Reshaping an antibody Fv against the carrier domain of Preu3

The surface covered by the starting antibody fragment ran from an aspartate-rich stretch of loop and short helix, across a hydrophobic patch of leucine and methionine, to the polar end of a longer helix. It belonged to the carrier domain of the non-reducing polyketide synthase Preu3 from Preussia isomera. All structures and outcomes described here were predicted by computation, and none was measured.

Target sequence: VDYLAQVKALLHKVSDVPIDTIQKDSTLDDLGIDSLMVMEVQTEVHSEFQLTIPNKDWATLETPGKLAEYLAKTL

Starting Fv: VH: QVQLQQPGAELVKPGASVKLSCKASGYTSTNYISNWVKQRPGQGLEWIGNISPYLGLTNYNEKFKRKATLTVDTSSSTAYMQLSSLTSDDSAVYYCVRDSGERVHFAYWGQGTLVTVSA VL: DIVMTQAAPSVSVTPGESVSISCRSSKSLLLSIGRSSLYWFLQRPGQSPQLLIYRASKRLSGVPDRFSGSGSGTAFTLRISRVEAEDVGVYYCLQTKELPVTFGAGTKLELK

Modelled complex:
Amino acid sequence: VDYLAQVKALLHKVSDVPIDTIQKDSTLDDLGIDSLMVMEVQTEVHSEFQLTIPNKDWATLETPGKLAEYLAKTL
Amino acid sequence: QVQLQQPGAELVKPGASVKLSCKASGYTSTNYISNWVKQRPGQGLEWIGNISPYLGLTNYNEKFKRKATLTVDTSSSTAYMQLSSLTSDDSAVYYCVRDSGERVHFAYWGQGTLVTVSA
Amino acid sequence: DIVMTQAAPSVSVTPGESVSISCRSSKSLLLSIGRSSLYWFLQRPGQSPQLLIYRASKRLSGVPDRFSGSGSGTAFTLRISRVEAEDVGVYYCLQTKELPVTFGAGTKLELK
Repeated sequence: VDYLAQVKALLHKVSDVPIDTIQKDSTLDDLGIDSLMVMEVQTEVHSEFQLTIPNKDWATLETPGKLAEYLAKTL
Repeated sequence: QVQLQQPGAELVKPGASVKLSCKASGYTSTNYISNWVKQRPGQGLEWIGNISPYLGLTNYNEKFKRKATLTVDTSSSTAYMQLSSLTSDDSAVYYCVRDSGERVHFAYWGQGTLVTVSA
Repeated sequence: DIVMTQAAPSVSVTPGESVSISCRSSKSLLLSIGRSSLYWFLQRPGQSPQLLIYRASKRLSGVPDRFSGSGSGTAFTLRISRVEAEDVGVYYCLQTKELPVTFGAGTKLELK
């Protein structure tokens, strides 16, 4: 399953930055994601994948690529 | 139309606890993040924290971490904030606040609950 | 914590004229895409705060175009053209770049 494409779509939905500017190694800063939007991403991950990522794990998921790898390993 | 319904006032004694409610209506989804903001009379605004629905995930302003406990009941679309060990410094208006459907932060505010702590 | 400073506790303006309200942050609110995590609110007497401007310069739907936000990084301005009686109240800025999100102390707009 191509989780990177789904992660990019999810990040586009939260941040409203163009999906084609989202790279697997983009940082949250590159994606226009501020401190409040982090929780929105977590909420959307729950809604889409029925998965709650704890804050401690979330701190290591700094890029779309890392989030996609986490989803692939966990789902 | 989005509405956040809060009780208008609560009168409580020092040392007690109070649980404030915020009922959301007019949303097409039950997945919403609730923020809480404190305003003492004639003073500015302080962010207390927020809570994600279904997740139990919270962020607290460290200043309020031992004072406030945030919970949410998604079946009734109601967010709660419990304030413990009340003192006169806790007398304030407490707002619940939510993002718009377009993910604009702090777009919708409840009318606030005036908490009065009196001996 | 990021400190938000609104240096003027109040401003007075003649109805129909323009006014500017300033807000400064102790750290840059700029994200690398050029977006600033800065918001402006109006609290009219006896009412809840009302969002006017998000991302430093974006007007919330339904807010009159005589309200405009500008600035980037650490210095921000809210401009109100053709001030009306309904604009009276306290204006707050808010940063959302870092937790805890923090407000400025407010600037009260009064009519002369």

Heavy- and light-chain residues carry the prefixes H: and L: and are numbered sequentially along each chain. Unprefixed residues belong to the target. Initially, light-chain CDR1 lay along Asp29 to Asp34, both CDR3 loops met at Leu36, and heavy-chain CDR2 followed the helix from Met39 to His46. Each step was compared with the incumbent, the best design up to that point.

Step 1, L:S32K + L:K97Y, was predicted to leave binding about the same. L:Ser32 had hydrogen-bonded to Asp29 and Asp30, whereas lysine packed against them and formed a salt bridge with Asp30, perhaps an even trade. L:Tyr97 made backbone hydrogen bonds to Ser35, which require no particular side chain. The starting design remained the incumbent.

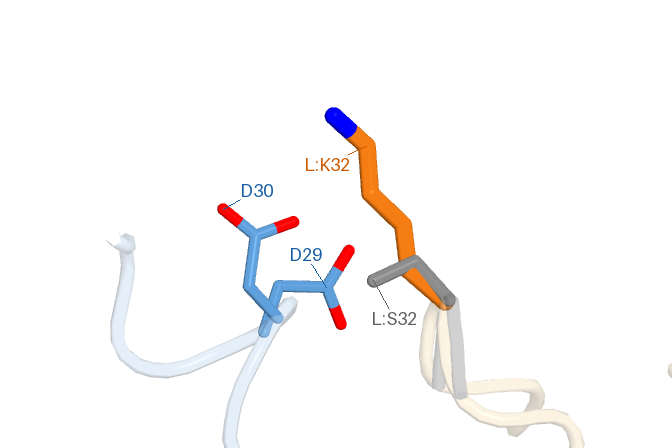
L:S32K beside Asp29 and Asp30, with the old side chain in gray, the new one in orange and target residues in blue. These views use one predicted model apiece and draw its polar contacts as dashes; a bond that most other predictions lack is treated as absent in the text.

Step 2, H:S52T + L:V101W, ranked lower and was discarded. H:Ser52 had packed against Met39 and hydrogen-bonded to Thr43, but the branched threonine held neither contact. Tryptophan in CDR3 kept valine's contact with Leu36 and reached Ser35 and Met39, while H:Phe106 lost Leu36. Extra bulk at either position may have disturbed a close fit.

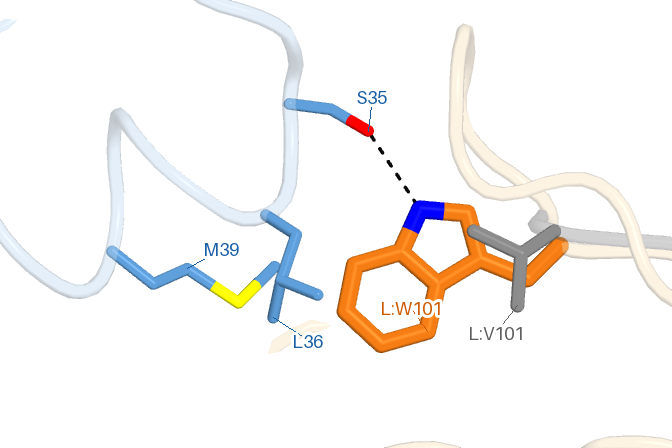
L:V101W with Ser35, Leu36 and Met39.

In step 3, H:Y54L + H:L55T was predicted to strengthen binding, and both changes were kept. Leucine packed against Thr43, where tyrosine had rested on His46. Threonine at position 55 retained His46 and Thr52 but gave up Gln42. The smaller pair may have let the tip of CDR2 sit more comfortably against the helix.

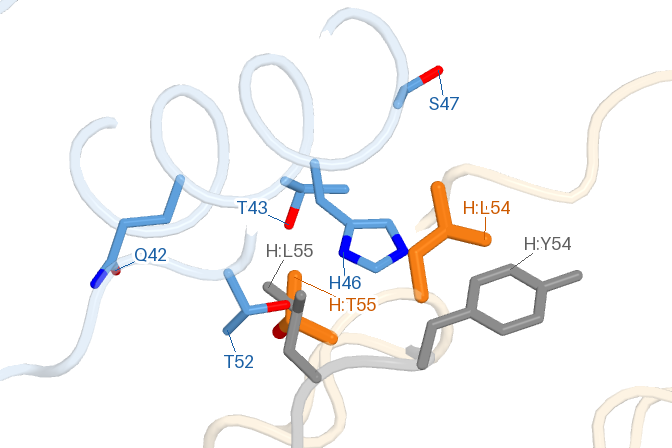
H:Y54L and H:L55T with Gln42, Thr43, His46, Ser47 and Thr52.

Step 4 introduced H:D99S + L:T96I, which was predicted to impair binding and was dropped. Serine removed a like-charge approach between H:Asp99 and Glu40, ordinarily a benefit, but scarcely contacted the target. Isoleucine kept the contacts of L:Thr96 with Ser35 and Leu36 but had no hydroxyl to donate to Asp34. That loss may have outweighed any electrostatic relief.

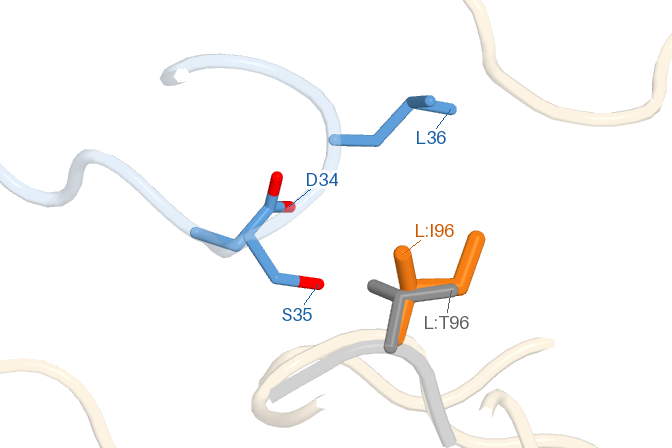
L:T96I with Asp34, Ser35 and Leu36.

The changes in step 5, H:F106Y + L:T96I, were predicted to be harmful and were not retained. Tyrosine packed against Leu36 just as phenylalanine had. L:Ile96 again lacked the hydrogen bond to Asp34, and here it lost Leu36 as well. A decline with different partners pointed toward the isoleucine, although it was never tested alone.

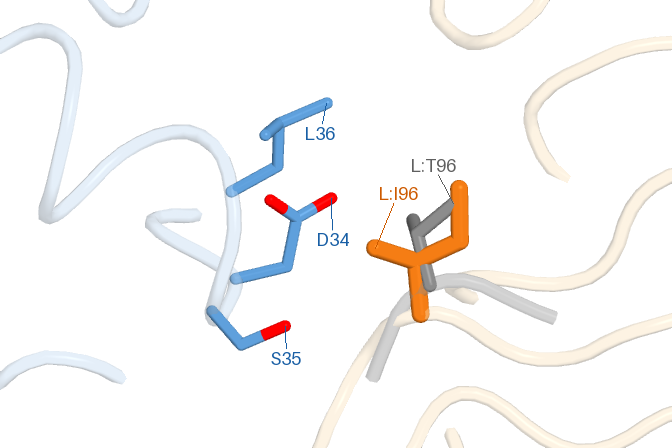
L:T96I shown against Asp34, Ser35 and Leu36.

Step 6, H:R103N + L:T96S, ranked higher and became the incumbent. H:Arg103 had packed against Val14 and Glu40 and formed a salt bridge with Glu44, but its positive charge lay near Lys13. Neutral asparagine gave up those contacts and hydrogen-bonded to the Lys13 backbone. L:Ser96 preserved the Asp34 hydrogen bond and Leu36 packing, while backbone bonding to Ser35 passed to L:Lys97. Reduced repulsion and a smaller hydroxyl-bearing residue could each have helped.

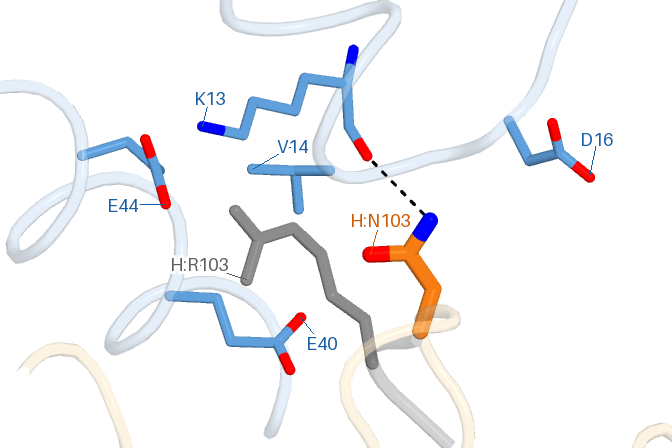
H:R103N with Lys13, Val14, Asp16, Glu40 and Glu44.

With H:L57I + H:G101D, step 7 was predicted to weaken binding, so the incumbent stood. Isoleucine kept leucine's contacts with Gln42 and Thr52 and added Met39. Position 101 had no stable target contact as either glycine or aspartate, but nearby H:Asn103 lost its bond to Lys13. Replacing glycine may have altered CDR3, and added negative charge may have suited this acidic surface poorly.

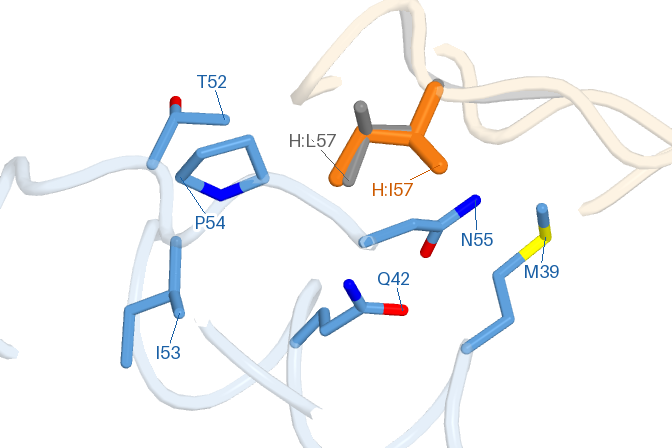
H:L57I with Met39, Gln42 and the segment from Thr52 to Asn55.

Step 8, H:S52N + H:L57I, ranked far lower and was rejected. Asparagine kept the Thr43 hydrogen bond and added another to the Met39 backbone, but lost serine's packing against Met39. H:Ile57 held only Thr52, and H:Leu54 lost contact with Ser47. The larger residue at position 52 may have displaced the loop despite its added hydrogen bond.

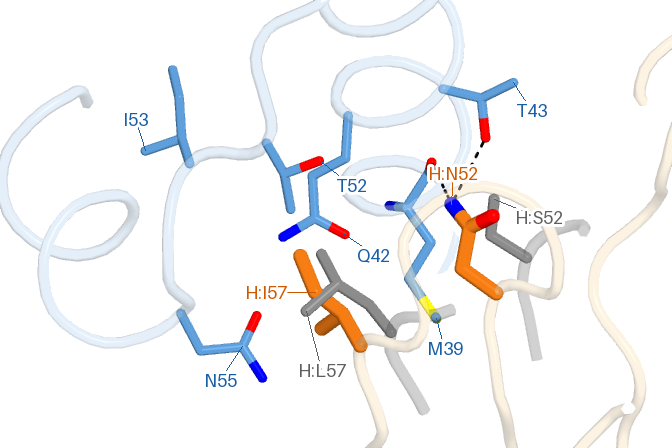
H:S52N and H:L57I with Met39, Gln42, Thr43, Thr52, Ile53 and Asn55.

In step 9, H:S52N + L:S96D was predicted to impair binding severely and was set aside. The complex could not be modelled with confidence, so its contacts offered no explanation. The original serines had hydrogen-bonded to Thr43 and Asp34, respectively. On chemical grounds, an aspartate facing Asp34 would be expected to replace attraction with repulsion.

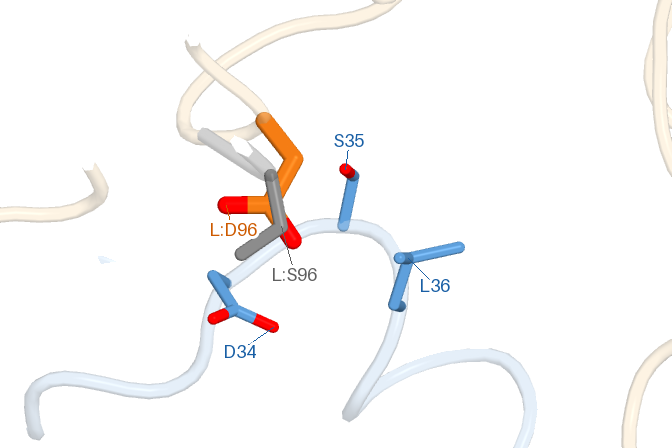
L:S96D with Asp34, Ser35 and Leu36.

Step 10 combined H:S52P + H:L57I, ranked much lower and was discarded. Proline, which has no hydrogen-bond donor, only grazed Thr43 and no longer packed against Met39. Isoleucine lost Gln42 and merely brushed Thr52, Ile53 and Asn55. Proline's constrained backbone may have compromised the fit of CDR2.

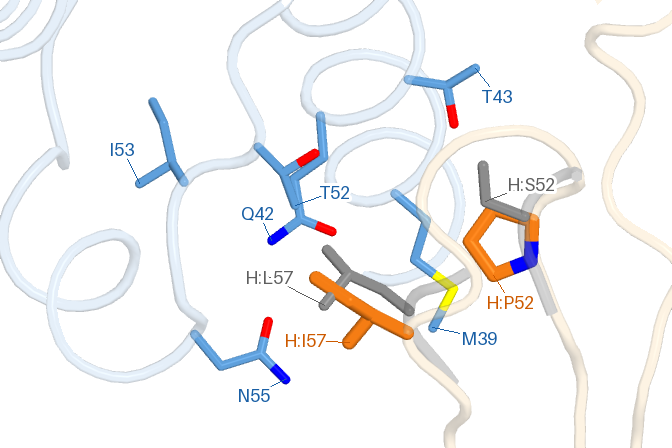
H:S52P and H:L57I with Met39, Gln42, Thr43, Thr52, Ile53 and Asn55.

For step 11, H:N31K + H:N103L was predicted to be harmless but no better, leaving the incumbent in place. In CDR1, H:Asn31 had packed against Thr43. Lysine instead formed a salt bridge with Glu44 while approaching Lys13, much as H:Arg103 once had. H:Leu103 exchanged the Lys13 backbone bond for packing against Asp16. Gains and losses apparently balanced.

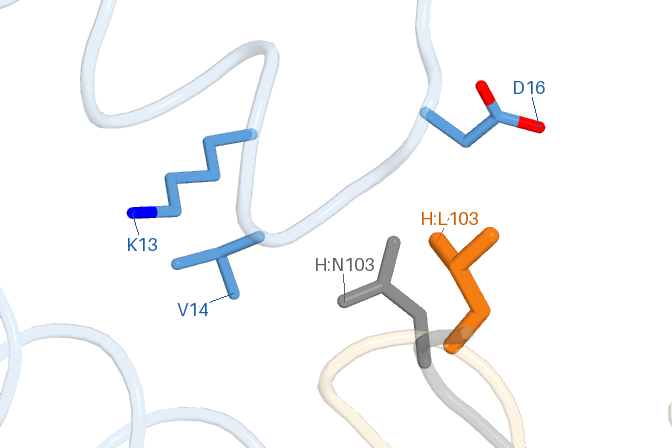
H:N103L with Lys13, Val14 and Asp16.

Step 12, H:G56L + L:K97L, was predicted to improve binding, and both changes were carried forward. Position 56 in CDR2 made no lasting target contact before or after, and L:Leu97 made the same backbone bonds to Ser35 as lysine. Light-chain CDR1 even lost some packing against Asp29 and Asp34. The contacts did not explain the gain.

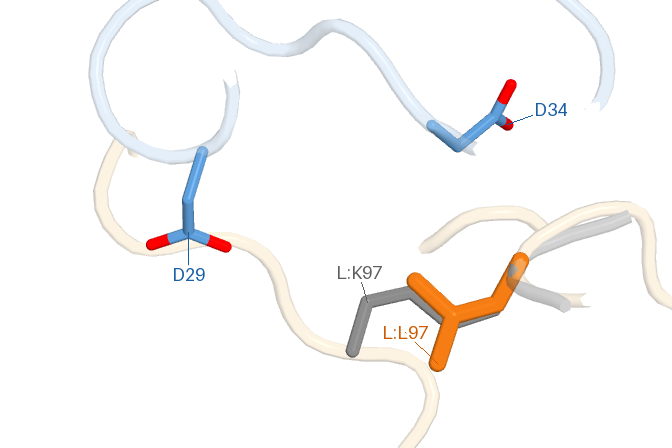
L:K97L with Asp29 and Asp34.

Step 13, H:S52N + L:L31G, was predicted to weaken binding greatly and was dropped. Asparagine again bonded to Thr43 and the Met39 backbone without packing against Met39, while H:Leu54 lost Ser47 and H:Thr55 lost Thr52. Glycine removed the side chain that had packed against Asp29 and Gly32. Both ends of the interface seemed to have loosened.

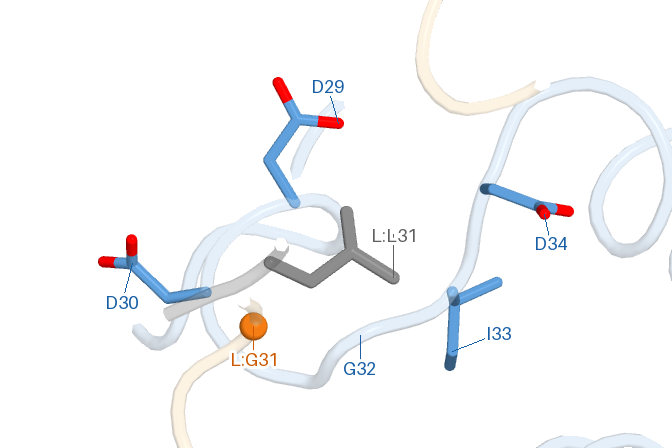
L:L31G with Asp29, Asp30, Gly32, Ile33 and Asp34.

Step 14 applied H:S52N + H:L57I to the current incumbent, and the pair again ranked far lower. Asparagine held only Thr43 and isoleucine only Thr52, giving up the packing against Met39 and Gln42. H:Ile33 also lost Glu40, and H:Leu54 lost Ser47. New hydrogen bonds elsewhere apparently did not compensate, and the pair was rejected.

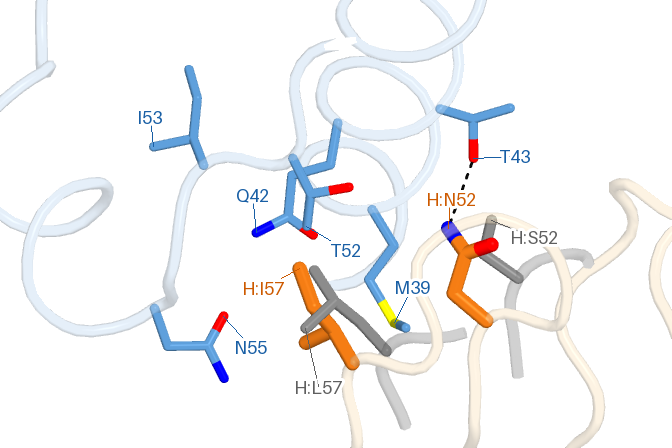
H:S52N and H:L57I shown against Met39, Gln42, Thr43, Thr52, Ile53 and Asn55.

In step 15, H:S52N + L:S32G was predicted to be harmful and was not kept. Asparagine retained Thr43 but lost Met39, and the neighboring contacts with Glu40 and Ser47 disappeared again. Glycine kept a backbone bond to Asp29 but could not reproduce the hydroxyl's bonds to Asp29 and Asp30. Either loss could have contributed.

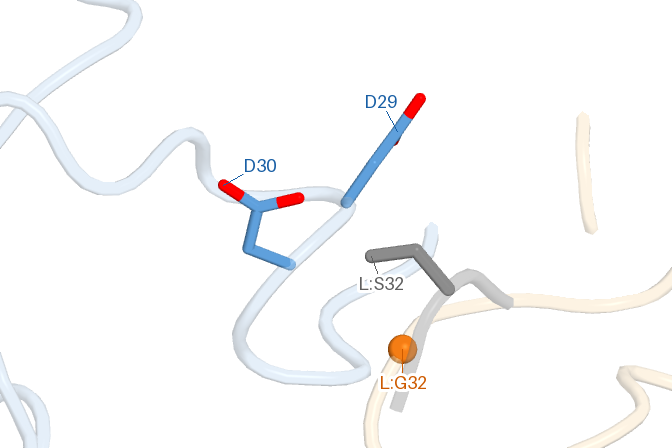
L:S32G with Asp29 and Asp30.

The best design was the incumbent from step 12, carrying H:Y54L + H:L55T + H:G56L + H:R103N + L:T96S + L:K97L. It ranked far higher than the start, and its interface was modelled with confidence. Because the changes arrived in pairs, none could be credited individually.

Final Fv: VH: QVQLQQPGAELVKPGASVKLSCKASGYTSTNYISNWVKQRPGQGLEWIGNISPLTLLTNYNEKFKRKATLTVDTSSSTAYMQLSSLTSDDSAVYYCVRDSGENVHFAYWGQGTLVTVSA VL: DIVMTQAAPSVSVTPGESVSISCRSSKSLLLSIGRSSLYWFLQRPGQSPQLLIYRASKRLSGVPDRFSGSGSGTAFTLRISRVEAEDVGVYYCLQSLELPVTFGAGTKLELK

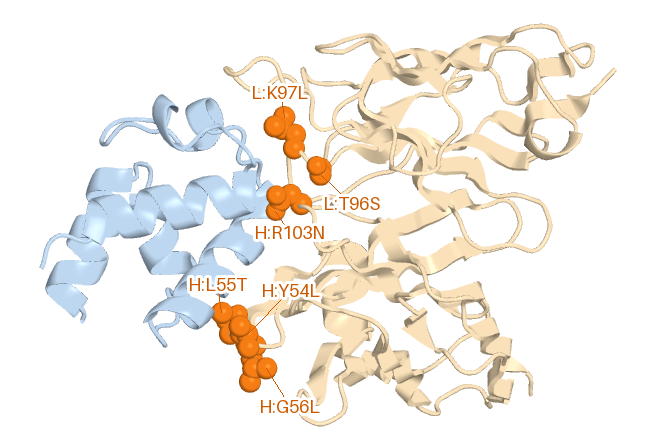
The final complex, with the target in pale blue, the binder in pale orange and side chains differing from the start as orange spheres.

The predictions favored a binder that covered the target's hydrophobic center and met its acidic rim largely with small hydrogen-bond donors. H:Ile33, H:His105, H:Phe106 and L:Leu99 covered the patch formed by Leu36, Met37 and Met39. Serines at L:32, L:37 and L:96 bonded to Asp29, Asp30 and Asp34, with L:Leu31 and L:Ile33 packed alongside, while the backbone of L:97 held Ser35. Along the longer helix, the preferred arrangement was a small serine at H:52 against Met39 and Thr43, followed by leucine at H:54, threonine at H:55 and leucine at H:57. Near Lys13, a neutral residue at H:103 was favored.

The predictions disfavored every design that replaced H:Ser52, put isoleucine at H:57, removed the hydroxyl at L:96 or reduced L:31 or L:32 to glycine, although each of these changes had a partner. Pairs that added salt bridges at the rim, or relieved the repulsion at Glu40, brought no predicted gain. Close fit and well-placed hydroxyl groups appeared to matter more to this target than added bulk or charge.